Mutating a minibinder against an iron-sulfur cluster assembly protein

The target was an iron-sulfur cluster assembly protein from Chloroflexota, possibly one domain of it, with the sequence: MTESTPEPEIRQVLAQVRHPEIANTLVDLGMLKDVVVEGNKVGITLLVPFVGIPIQVRDYIIDSLHQALTKVDASLEVEINIAEMSQDEIAKFIKMAQEGWLG

The starting design was an 87-residue helical minibinder: SVDFLFDILDKIEKSGFNALKNILKLLILIESMVKKGKVESKDNIKKVEDIIHEIGRYIEENHLGKDEDLHLEVYHKQMKIMMLLAN

Predicted structure:
Amino acid sequence: MTESTPEPEIRQVLAQVRHPEIANTLVDLGMLKDVVVEGNKVGITLLVPFVGIPIQVRDYIIDSLHQALTKVDASLEVEINIAEMSQDEIAKFIKMAQEGWLG
Amino acid sequence: SVDFLFDILDKIEKSGFNALKNILKLLILIESMVKKGKVESKDNIKKVEDIIHEIGRYIEENHLGKDEDLHLEVYHKQMKIMMLLAN
């Protein structure tokens, strides 16, 4: 296992993670903020609309982020914080969700 | 009007009914979009009104159910409303 993973590789894999119910990436939906990479530590803020999202959806997304990072480097220390979207961020999220709603 | 909505939201949060709190935030957003003239379709407005009534009926019929299941069902209906309004 390499001692460090380049930051661009980490950001690239995070940009590929998709929403479970919307055919768009979390980045396109505006759901990832403040991605910080310091050594083997990765900090992520997951932006959610409204007063949170259902725990079933939230847990799926968190698991997807963990799996994507583990696939790159299993030694990464991952911290995911949840924060609510502003109204402008919600408007962007909904427009992007309209394009990809699966169900 | 904004202070009134925040008071209601605070009471809902203390009661632990996340689904109702999300409904209140949705109504505030809808009111704002209508006032700004951002809702272009009368058919879509009618569909949104129908979905809001469905949410109300669902909550009345299932208020004794698990909060997580109620949250998920309300969330899906909220997403439909928001997508209708985003046009």
């Amino acid at each position: 296992m390499t001692e460090s993973t380049p930051e661009p590789e980490i950001r690239q894999v995070l940009a590929q993670v998709r929403h479970p119910e919307i055919a768009n990436t979390l980045v396109d939906l505006g759901m990832l903020k403040d991605v910080v990479v310091e050594g083997n530590k990765v900090g992520i803020t997951l932006l959610v609309p409204f007063v949170g999202i259902p725990i079933q959806v939230r847990d799926y997304i968190i698991d997807s982020l963990h799996q994507a990072l583990t696939k790159v480097d299993a030694s990464l220390e991952v911290e995911i914080n949840i924060a609510e979207m502003s109204q402008d961020e919600i408007a962007k999220f909904i427009k992007m969700a309209q394009e990809g709603w699966l169900g | 009007s904004v202070d009134f909505l925040f008071d209601i939201l605070d009471k809902i949060e203390k009661s632990g009914f996340n689904a109702l709190k999300n409904i209140l935030k949705l109504l505030i957003l809808i009111e704002s979009m209508v006032k700004k003239g951002k809702v272009e379709s009368k058919d879509n407005i009618k569909k949104v009104e129908d979905i809001i009534h469905e949410i109300g009926r669902y909550i009345e019929e299932n208020h004794l159910g698990k909060d997580e299941d109620l949250h998920l069902e309300v969330y899906h209906k909220q997403m439909k409303i928001m997508m209708l309004l985003a046009n």

The site was largely hydrophobic. One part was a target loop running from Pro49 through Phe50, Val51, Gly52 and Ile53 to Pro54, which led into a helix beginning at Ile55, Gln56 and Val57. The other was a helix bearing Ile90, Phe93, Ile94, Ala97 and Gln98, with Trp101 just beyond it and His19 and Glu21 on a neighbouring loop. The starting design laid its fourth helix across both parts, while Lys21, Asn22 and Lys25 of its second helix met the target around Phe50 and Val51.

All structures and outcomes described here were computed predictions of the interface, and none was measured in a laboratory. Each mutant was made from, and compared with, the best design so far, called the working design.

1. Y75D replaced a tyrosine in the binder's fourth helix that lay against the target's Ile53 and Pro54. The mutation was predicted to impair binding and was discarded. The mutant could not be placed on the target with confidence. Aspartate is short and charged, so it probably left these nonpolar residues uncovered while being costly to bury beside them.

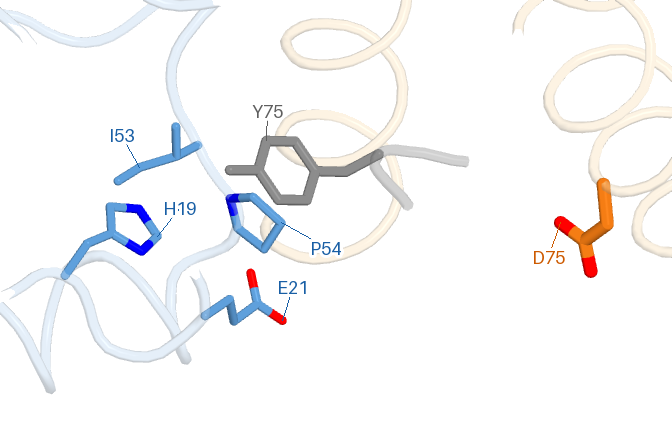
Y75D, laid onto the earlier design's pose near the target's His19, Glu21, Ile53 and Pro54, with the old side chain gray, the new one orange and target residues blue. Throughout, dashed lines are the polar contacts of just the one model drawn; the discussion ignores those that don't recur across predictions.

2. L72T changed a leucine one turn earlier in the same helix, where it touched the target's Pro54. This mutant was a far better predicted binder and became the working design. Thr72 formed a hydrogen bond to the target's Gln56, and the binder shifted so that its third helix joined the interface: its Ile52 and His53 met the target's Phe50, and its Arg57 met Val51. The gain may have owed as much to this new placement as to the threonine's own bond.

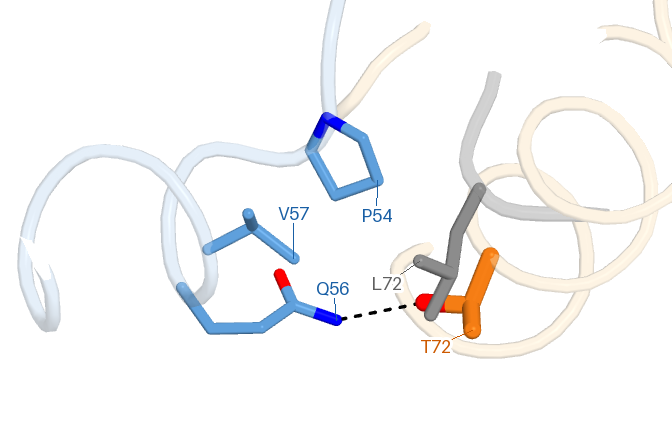
L72T with the target's Pro54, Gln56 and Val57.

3. M83I altered a methionine near the end of the fourth helix, which rested on the target's Ala97, Gln98 and Trp101 and hydrogen-bonded to Gln98 through its backbone. Predicted binding was greatly impaired, and methionine was kept. No reliable arrangement of the complex emerged. Isoleucine branches close to the backbone and has less reach, which may have kept it from settling between these residues.

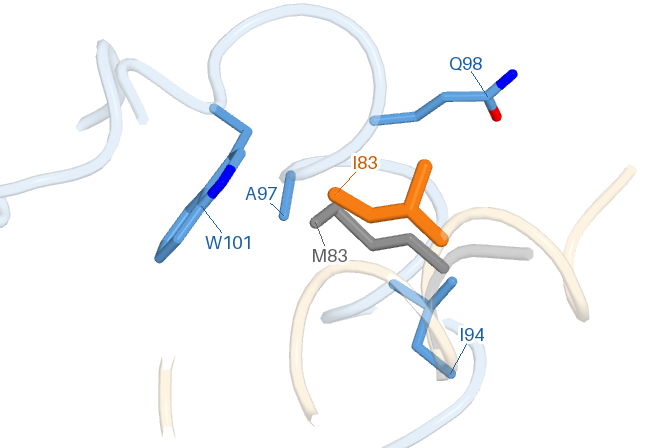
M83I with the target's Ile94, Ala97, Gln98 and Trp101.

4. In H71N, asparagine replaced a fourth-helix histidine that hydrogen-bonded to the backbone of the target's Gly52 and touched Ile53 and Pro54. The result was a much poorer predicted binder, which was set aside. Asn71 only grazed Pro54. The binder moved, giving up its third-helix contacts with Phe50 and Val51 and instead meeting the target's Gln87, Asp88 and Ala91. Asparagine can form hydrogen bonds, but it was probably too short to hold the loop from this position.

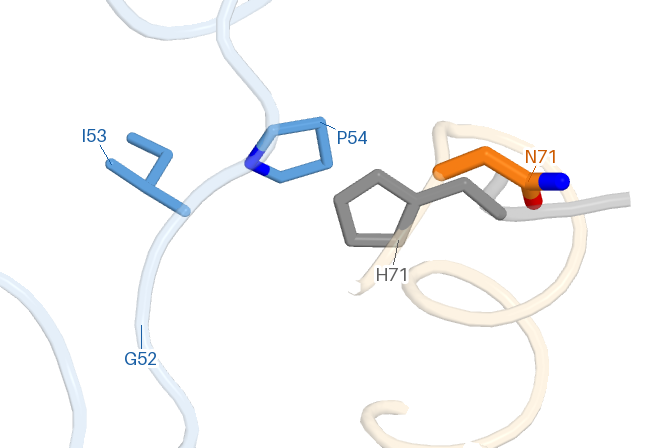
H71N with the target's Gly52, Ile53 and Pro54.

5. I59T/M83L changed the binder's Ile59, a third-helix residue that brushed the target's Gly52, together with Met83 at the Ala97, Gln98 and Trp101 patch. The pair was predicted to impair binding and was not kept. Thr59 still brushed Gly52, while Leu83 retained the methionine's contacts and added the target's Ile94. The contacts therefore did not explain the decline, and neither mutation could be blamed alone.

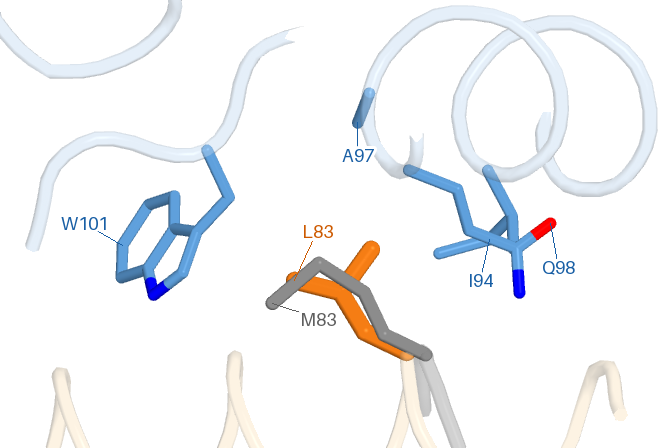
M83L with the target's Ile94, Ala97, Gln98 and Trp101.

6. Y75F removed only the hydroxyl group from the binder's Tyr75, which by now lay against the target's Phe50 as well as Ile53 and Pro54. The mutant was a far poorer predicted binder, with no dependable position on the target, so tyrosine stayed. The hydroxyl had shown no hydrogen bond to the target, leaving the size of the loss unexplained. An aromatic ring alone was apparently not enough.

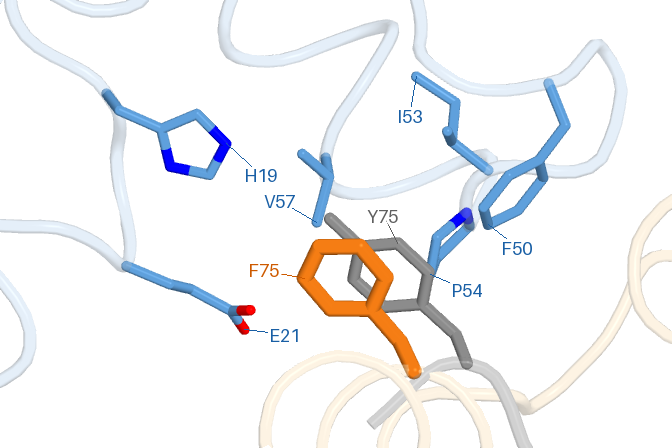
Y75F with the target's His19, Glu21, Phe50, Ile53, Pro54 and Val57.

7. H71S placed serine at the histidine that bonded to the target's Gly52 backbone and touched Ile53 and Pro54. It was predicted to impair binding severely and was dropped. Ser71 made no lasting contact with the target. The binder shifted, losing its third-helix contacts, and its Asn18 and Asn22 met the loop at Phe50 and Val51 instead. As with asparagine, a short polar side chain seemed unable to reach Gly52 and secure the binder's position.

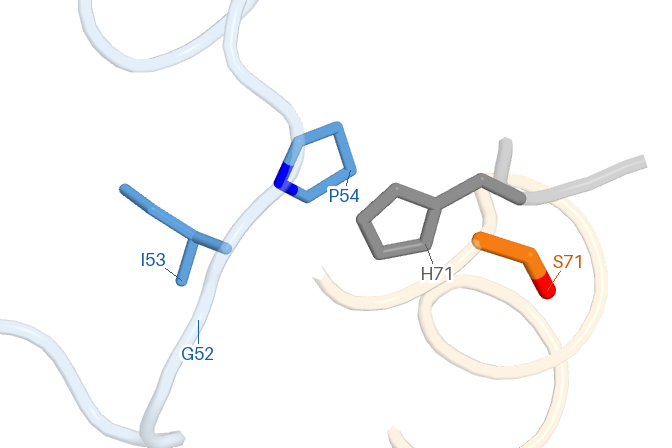
H71S with the target's Gly52, Ile53 and Pro54.

8. Q78F put an aromatic ring in place of a fourth-helix glutamine that leaned on the target's Phe50. Predicted binding was heavily impaired, and the working design was unchanged. The mutant had no convincing docked position. Two phenyl rings can pack well together, but Phe50 was already surrounded by binder side chains, and there may have been no room for another rigid one.

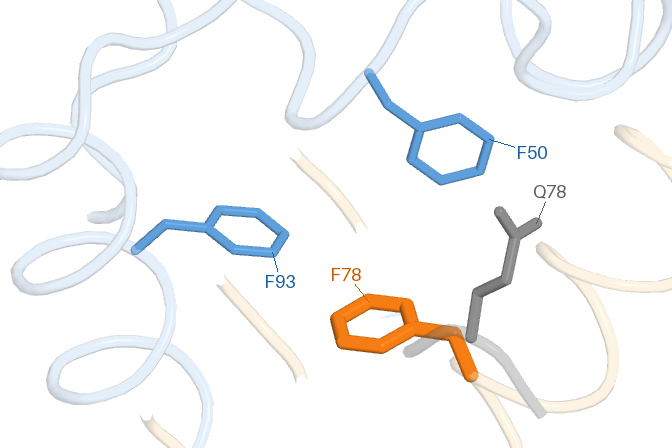
Q78F with the target's Phe50 and Phe93.

9. Q78N shortened the same glutamine beside the target's Phe50 by one methylene group. This too gave a far poorer predicted binder that could not be confidently placed, and glutamine was retained. The shorter chain may have lost some nonpolar contact and brought its amide too near the ring. Together, the two substitutions suggested that this position needed glutamine's particular length and flexibility.

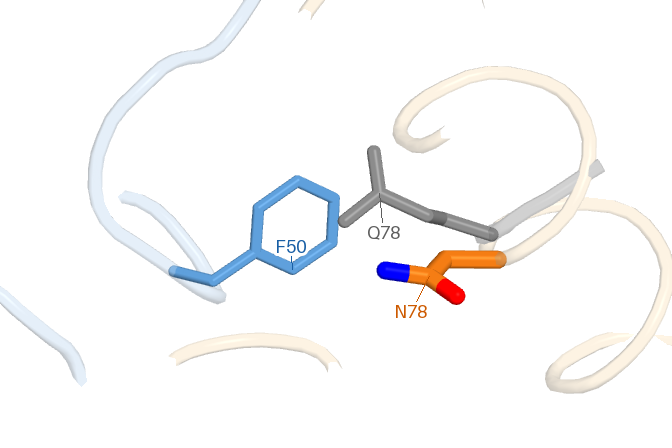
Q78N with the target's Phe50.

10. G56S added a small side chain to the binder's third helix, where Gly56 had only skimmed the target's Val51 and Gly52. The mutation was predicted to improve binding and entered the working design. Ser56 itself lay lightly against Phe50 and Val51, but its neighbours adjusted. The binder's Glu60 replaced Arg57 against Val51, Met79 reached Ile94, and Met82 reached Phe50. Meanwhile its His71 lost contact with Ile53, and Thr72 lost its hydrogen bond to the target's Gln56. Serine may have steadied the helix or subtly improved its spacing from the loop.

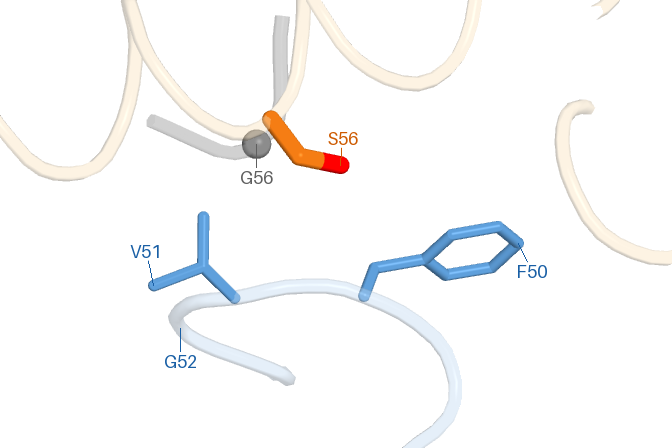
G56S with the target's Phe50, Val51 and Gly52.

11. S56T added a methyl group to the new serine, which had only slight contact with the target's Phe50 and Val51. The mutant was a much poorer predicted binder, so serine remained. Thr56 touched Val51 and hydrogen-bonded to the backbone of both residues, and Thr72 regained its bond to the target's Gln56. However, the binder's His71 lost its bond to Gly52, Glu60 left Val51, and Tyr75 lost Phe50 while gaining Val51 and Gly52. The extra bulk probably disturbed contacts worth more than those it created.

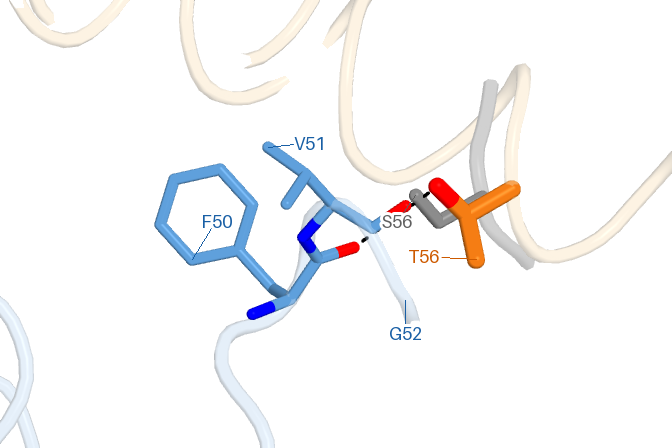
S56T with the target's Phe50, Val51 and Gly52.

12. M82F changed a fourth-helix methionine that spanned the target's Phe50 and Ile94. Predicted binding was essentially unchanged, and the mutation was not adopted. Phe82 kept both contacts and added the target's Ile90, while the binder's Thr72 settled against Pro54. This position appeared to have room for either large hydrophobic residue, although the additional contacts brought no clear benefit.

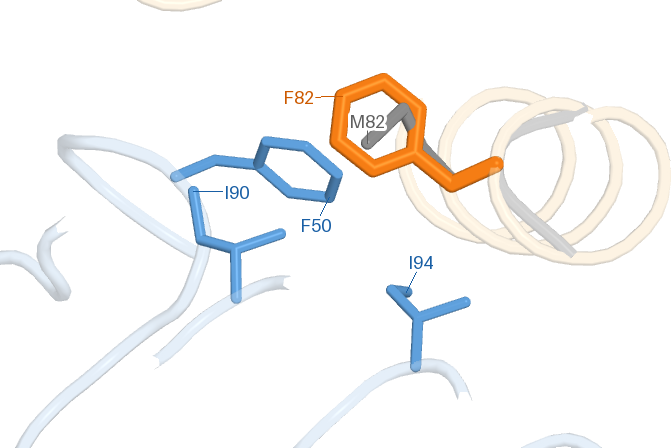
M82F with the target's Phe50, Ile90 and Ile94.

13. E60I/M79Q altered the binder's Glu60, which touched the target's Val51, and Met79, which sat among Phe50, Phe93, Ile94 and Trp101. Together they were predicted to impair binding greatly, and both were discarded. No trustworthy complex was obtained. Burying a polar amide among four hydrophobic residues was a plausible cause, but the effect of Gln79 could not be separated from that of Ile60.

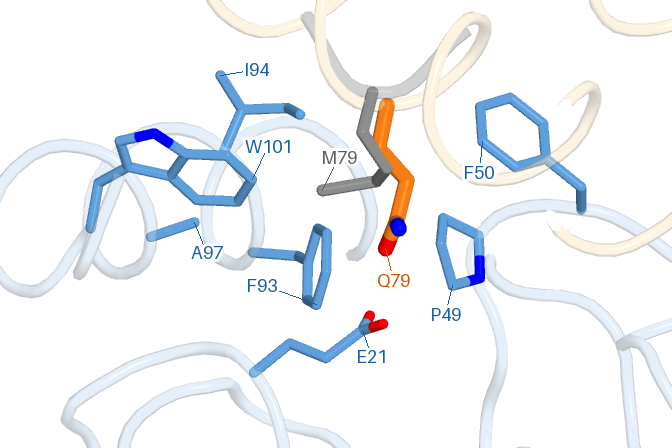
M79Q with the target's Glu21, Pro49, Phe50, Phe93, Ile94, Ala97 and Trp101.

14. S56G/Y75W restored glycine where the binder's Ser56 brushed the target's Phe50 and Val51, and enlarged Tyr75, which covered Phe50, Ile53 and Pro54. This was a far poorer predicted binder, without a well-defined placement, and it was abandoned. Reversing the serine presumably cost something, but the same sequence with Gly56 and Tyr75 had docked in mutant 2. That pointed to tryptophan, whose double ring was probably too large for the space along the loop.

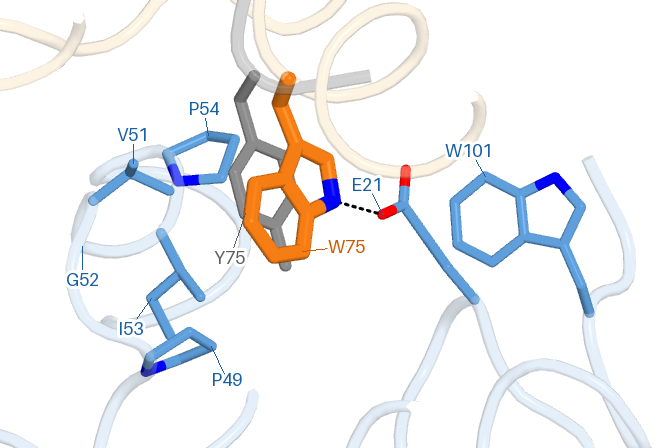
Y75W with the target's Glu21, Pro49, Val51, Gly52, Ile53, Pro54 and Trp101.

15. H71R/H76R replaced two fourth-helix histidines. His71 bonded to the target's Gly52 backbone and touched Pro54, while His76 bonded to Glu21 and touched Trp101. The double mutant was a poorer predicted binder, and both histidines were kept. Arg71 preserved its predecessor's contacts, consistent with a need for reach at that position, and Arg76 formed a salt bridge with Glu21 while still touching Trp101. The binder's Glu68, however, lost the target's Ile55. That loss or the cost of ordering two flexible side chains may have mattered, but neither mutation was tested alone.

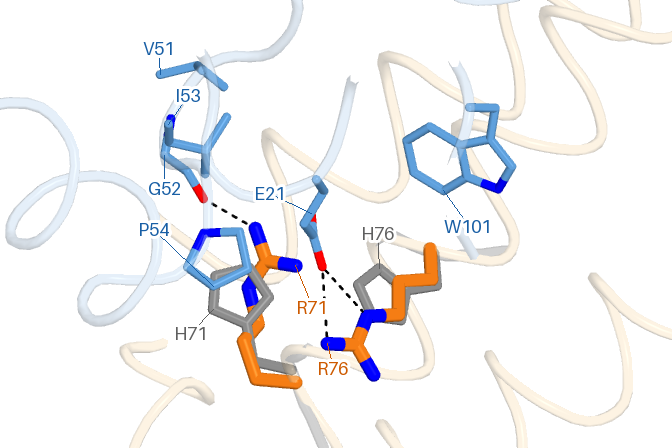
H71R/H76R with the target's Glu21, Val51, Gly52, Ile53, Pro54 and Trp101.

16. F17A/T72L trimmed the binder's Phe17, a loop residue with no persistent target contact, and returned leucine to position 72, where threonine now only grazed the target's Pro54 and Gln56. The combination was predicted to improve binding and became the working design. Ala17 remained clear of the target, Leu72 rested on Pro54, and the backbone of the binder's Glu68 gained a hydrogen bond to Gln56. With the threonine's bond already gone, leucine may have offered better packing, although an indirect contribution from Ala17 could not be excluded.

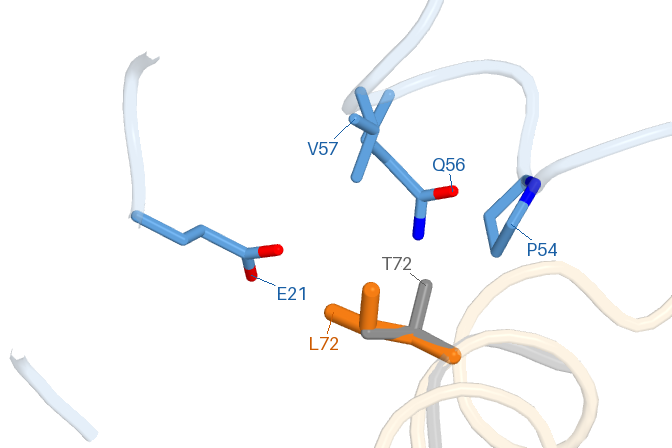
T72L with the target's Glu21, Pro54, Gln56 and Val57.

17. S56L put a large hydrophobic residue in place of the binder's serine at the edge of the target's Phe50 and Val51. Predicted binding was sharply impaired, and serine was retained. Leu56 packed against Phe50, but the binder's Ile52, His53 and Gln78 all lost contact with that ring, and a new contact between its His76 and the target's Glu21 did not compensate. Like threonine, leucine seemed too bulky to fit here without displacing its neighbours.

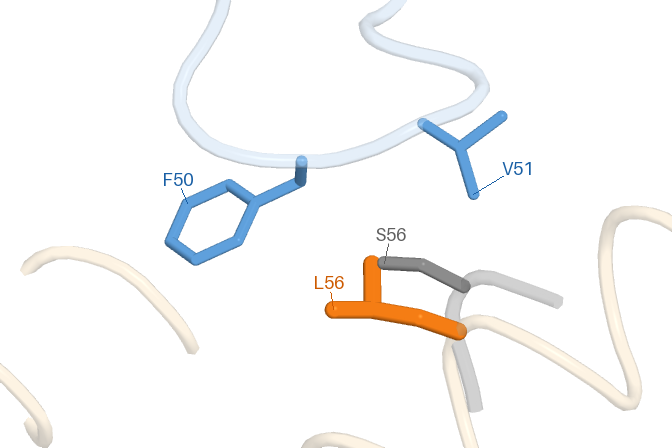
S56L with the target's Phe50 and Val51.

The best design overall was mutant 16, with the sequence: SVDFLFDILDKIEKSGANALKNILKLLILIESMVKKGKVESKDNIKKVEDIIHEISRYIEENHLGKDEDLHLEVYHKQMKIMMLLAN

It was a far better predicted binder than the starting design, and its interface was modelled with confidence. It differed from the start only by F17A and G56S, because position 72 had returned to leucine. Threonine had helped in one background yet was dispensable in a later one, so the value of a residue depended on the rest of the design.

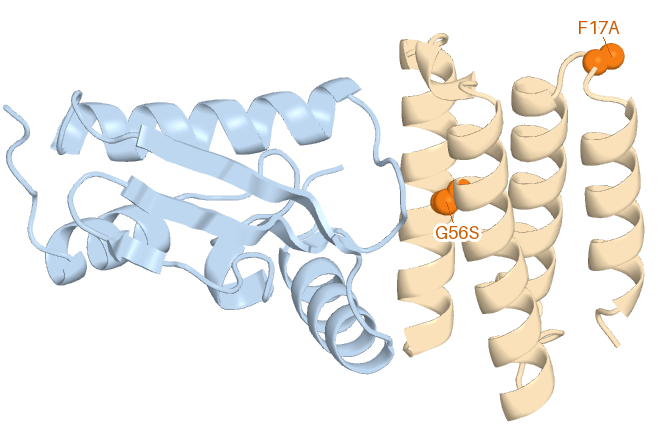
The final complex, with the target pale blue, the binder pale orange and the side chains that differ from the start shown as orange spheres.

The predictions favored a binder that enclosed the target's Phe50 loop between two helices. From the third helix, the binder's Ile52 and His53 met Phe50 and its Glu60 met Val51. Position 56 needed to stay small, with serine preferred to glycine, and threonine and leucine best avoided. From the fourth helix, Tyr75 covered the target's Phe50, Ile53 and Pro54, and no tested substitute matched it. Gln78 beside Phe50 tolerated neither shortening nor an aromatic ring. Position 71 called for a hydrogen-bond donor long enough to reach the target's Gly52 backbone, preferably histidine. Leu72 on Pro54 and Glu68 at the target's Ile55 and Gln56 completed this end of the interface.

At the other end, the predictions favored large hydrophobic side chains. The binder's Met79 filled the space among the target's Phe50, Phe93, Ile94 and Trp101, position 82 accepted methionine or phenylalanine, and position 83 preferred methionine to isoleucine against Ala97, Gln98 and Trp101. The binder's His76 and Asn87 supplied hydrogen bonds to the target's Glu21 and Gln98. The changes to avoid were charge or extra bulk in the closely fitted positions around the loop, probably polar groups in the hydrophobic core of the interface, and any new contact gained by dislodging the residues that held Phe50 and Gly52.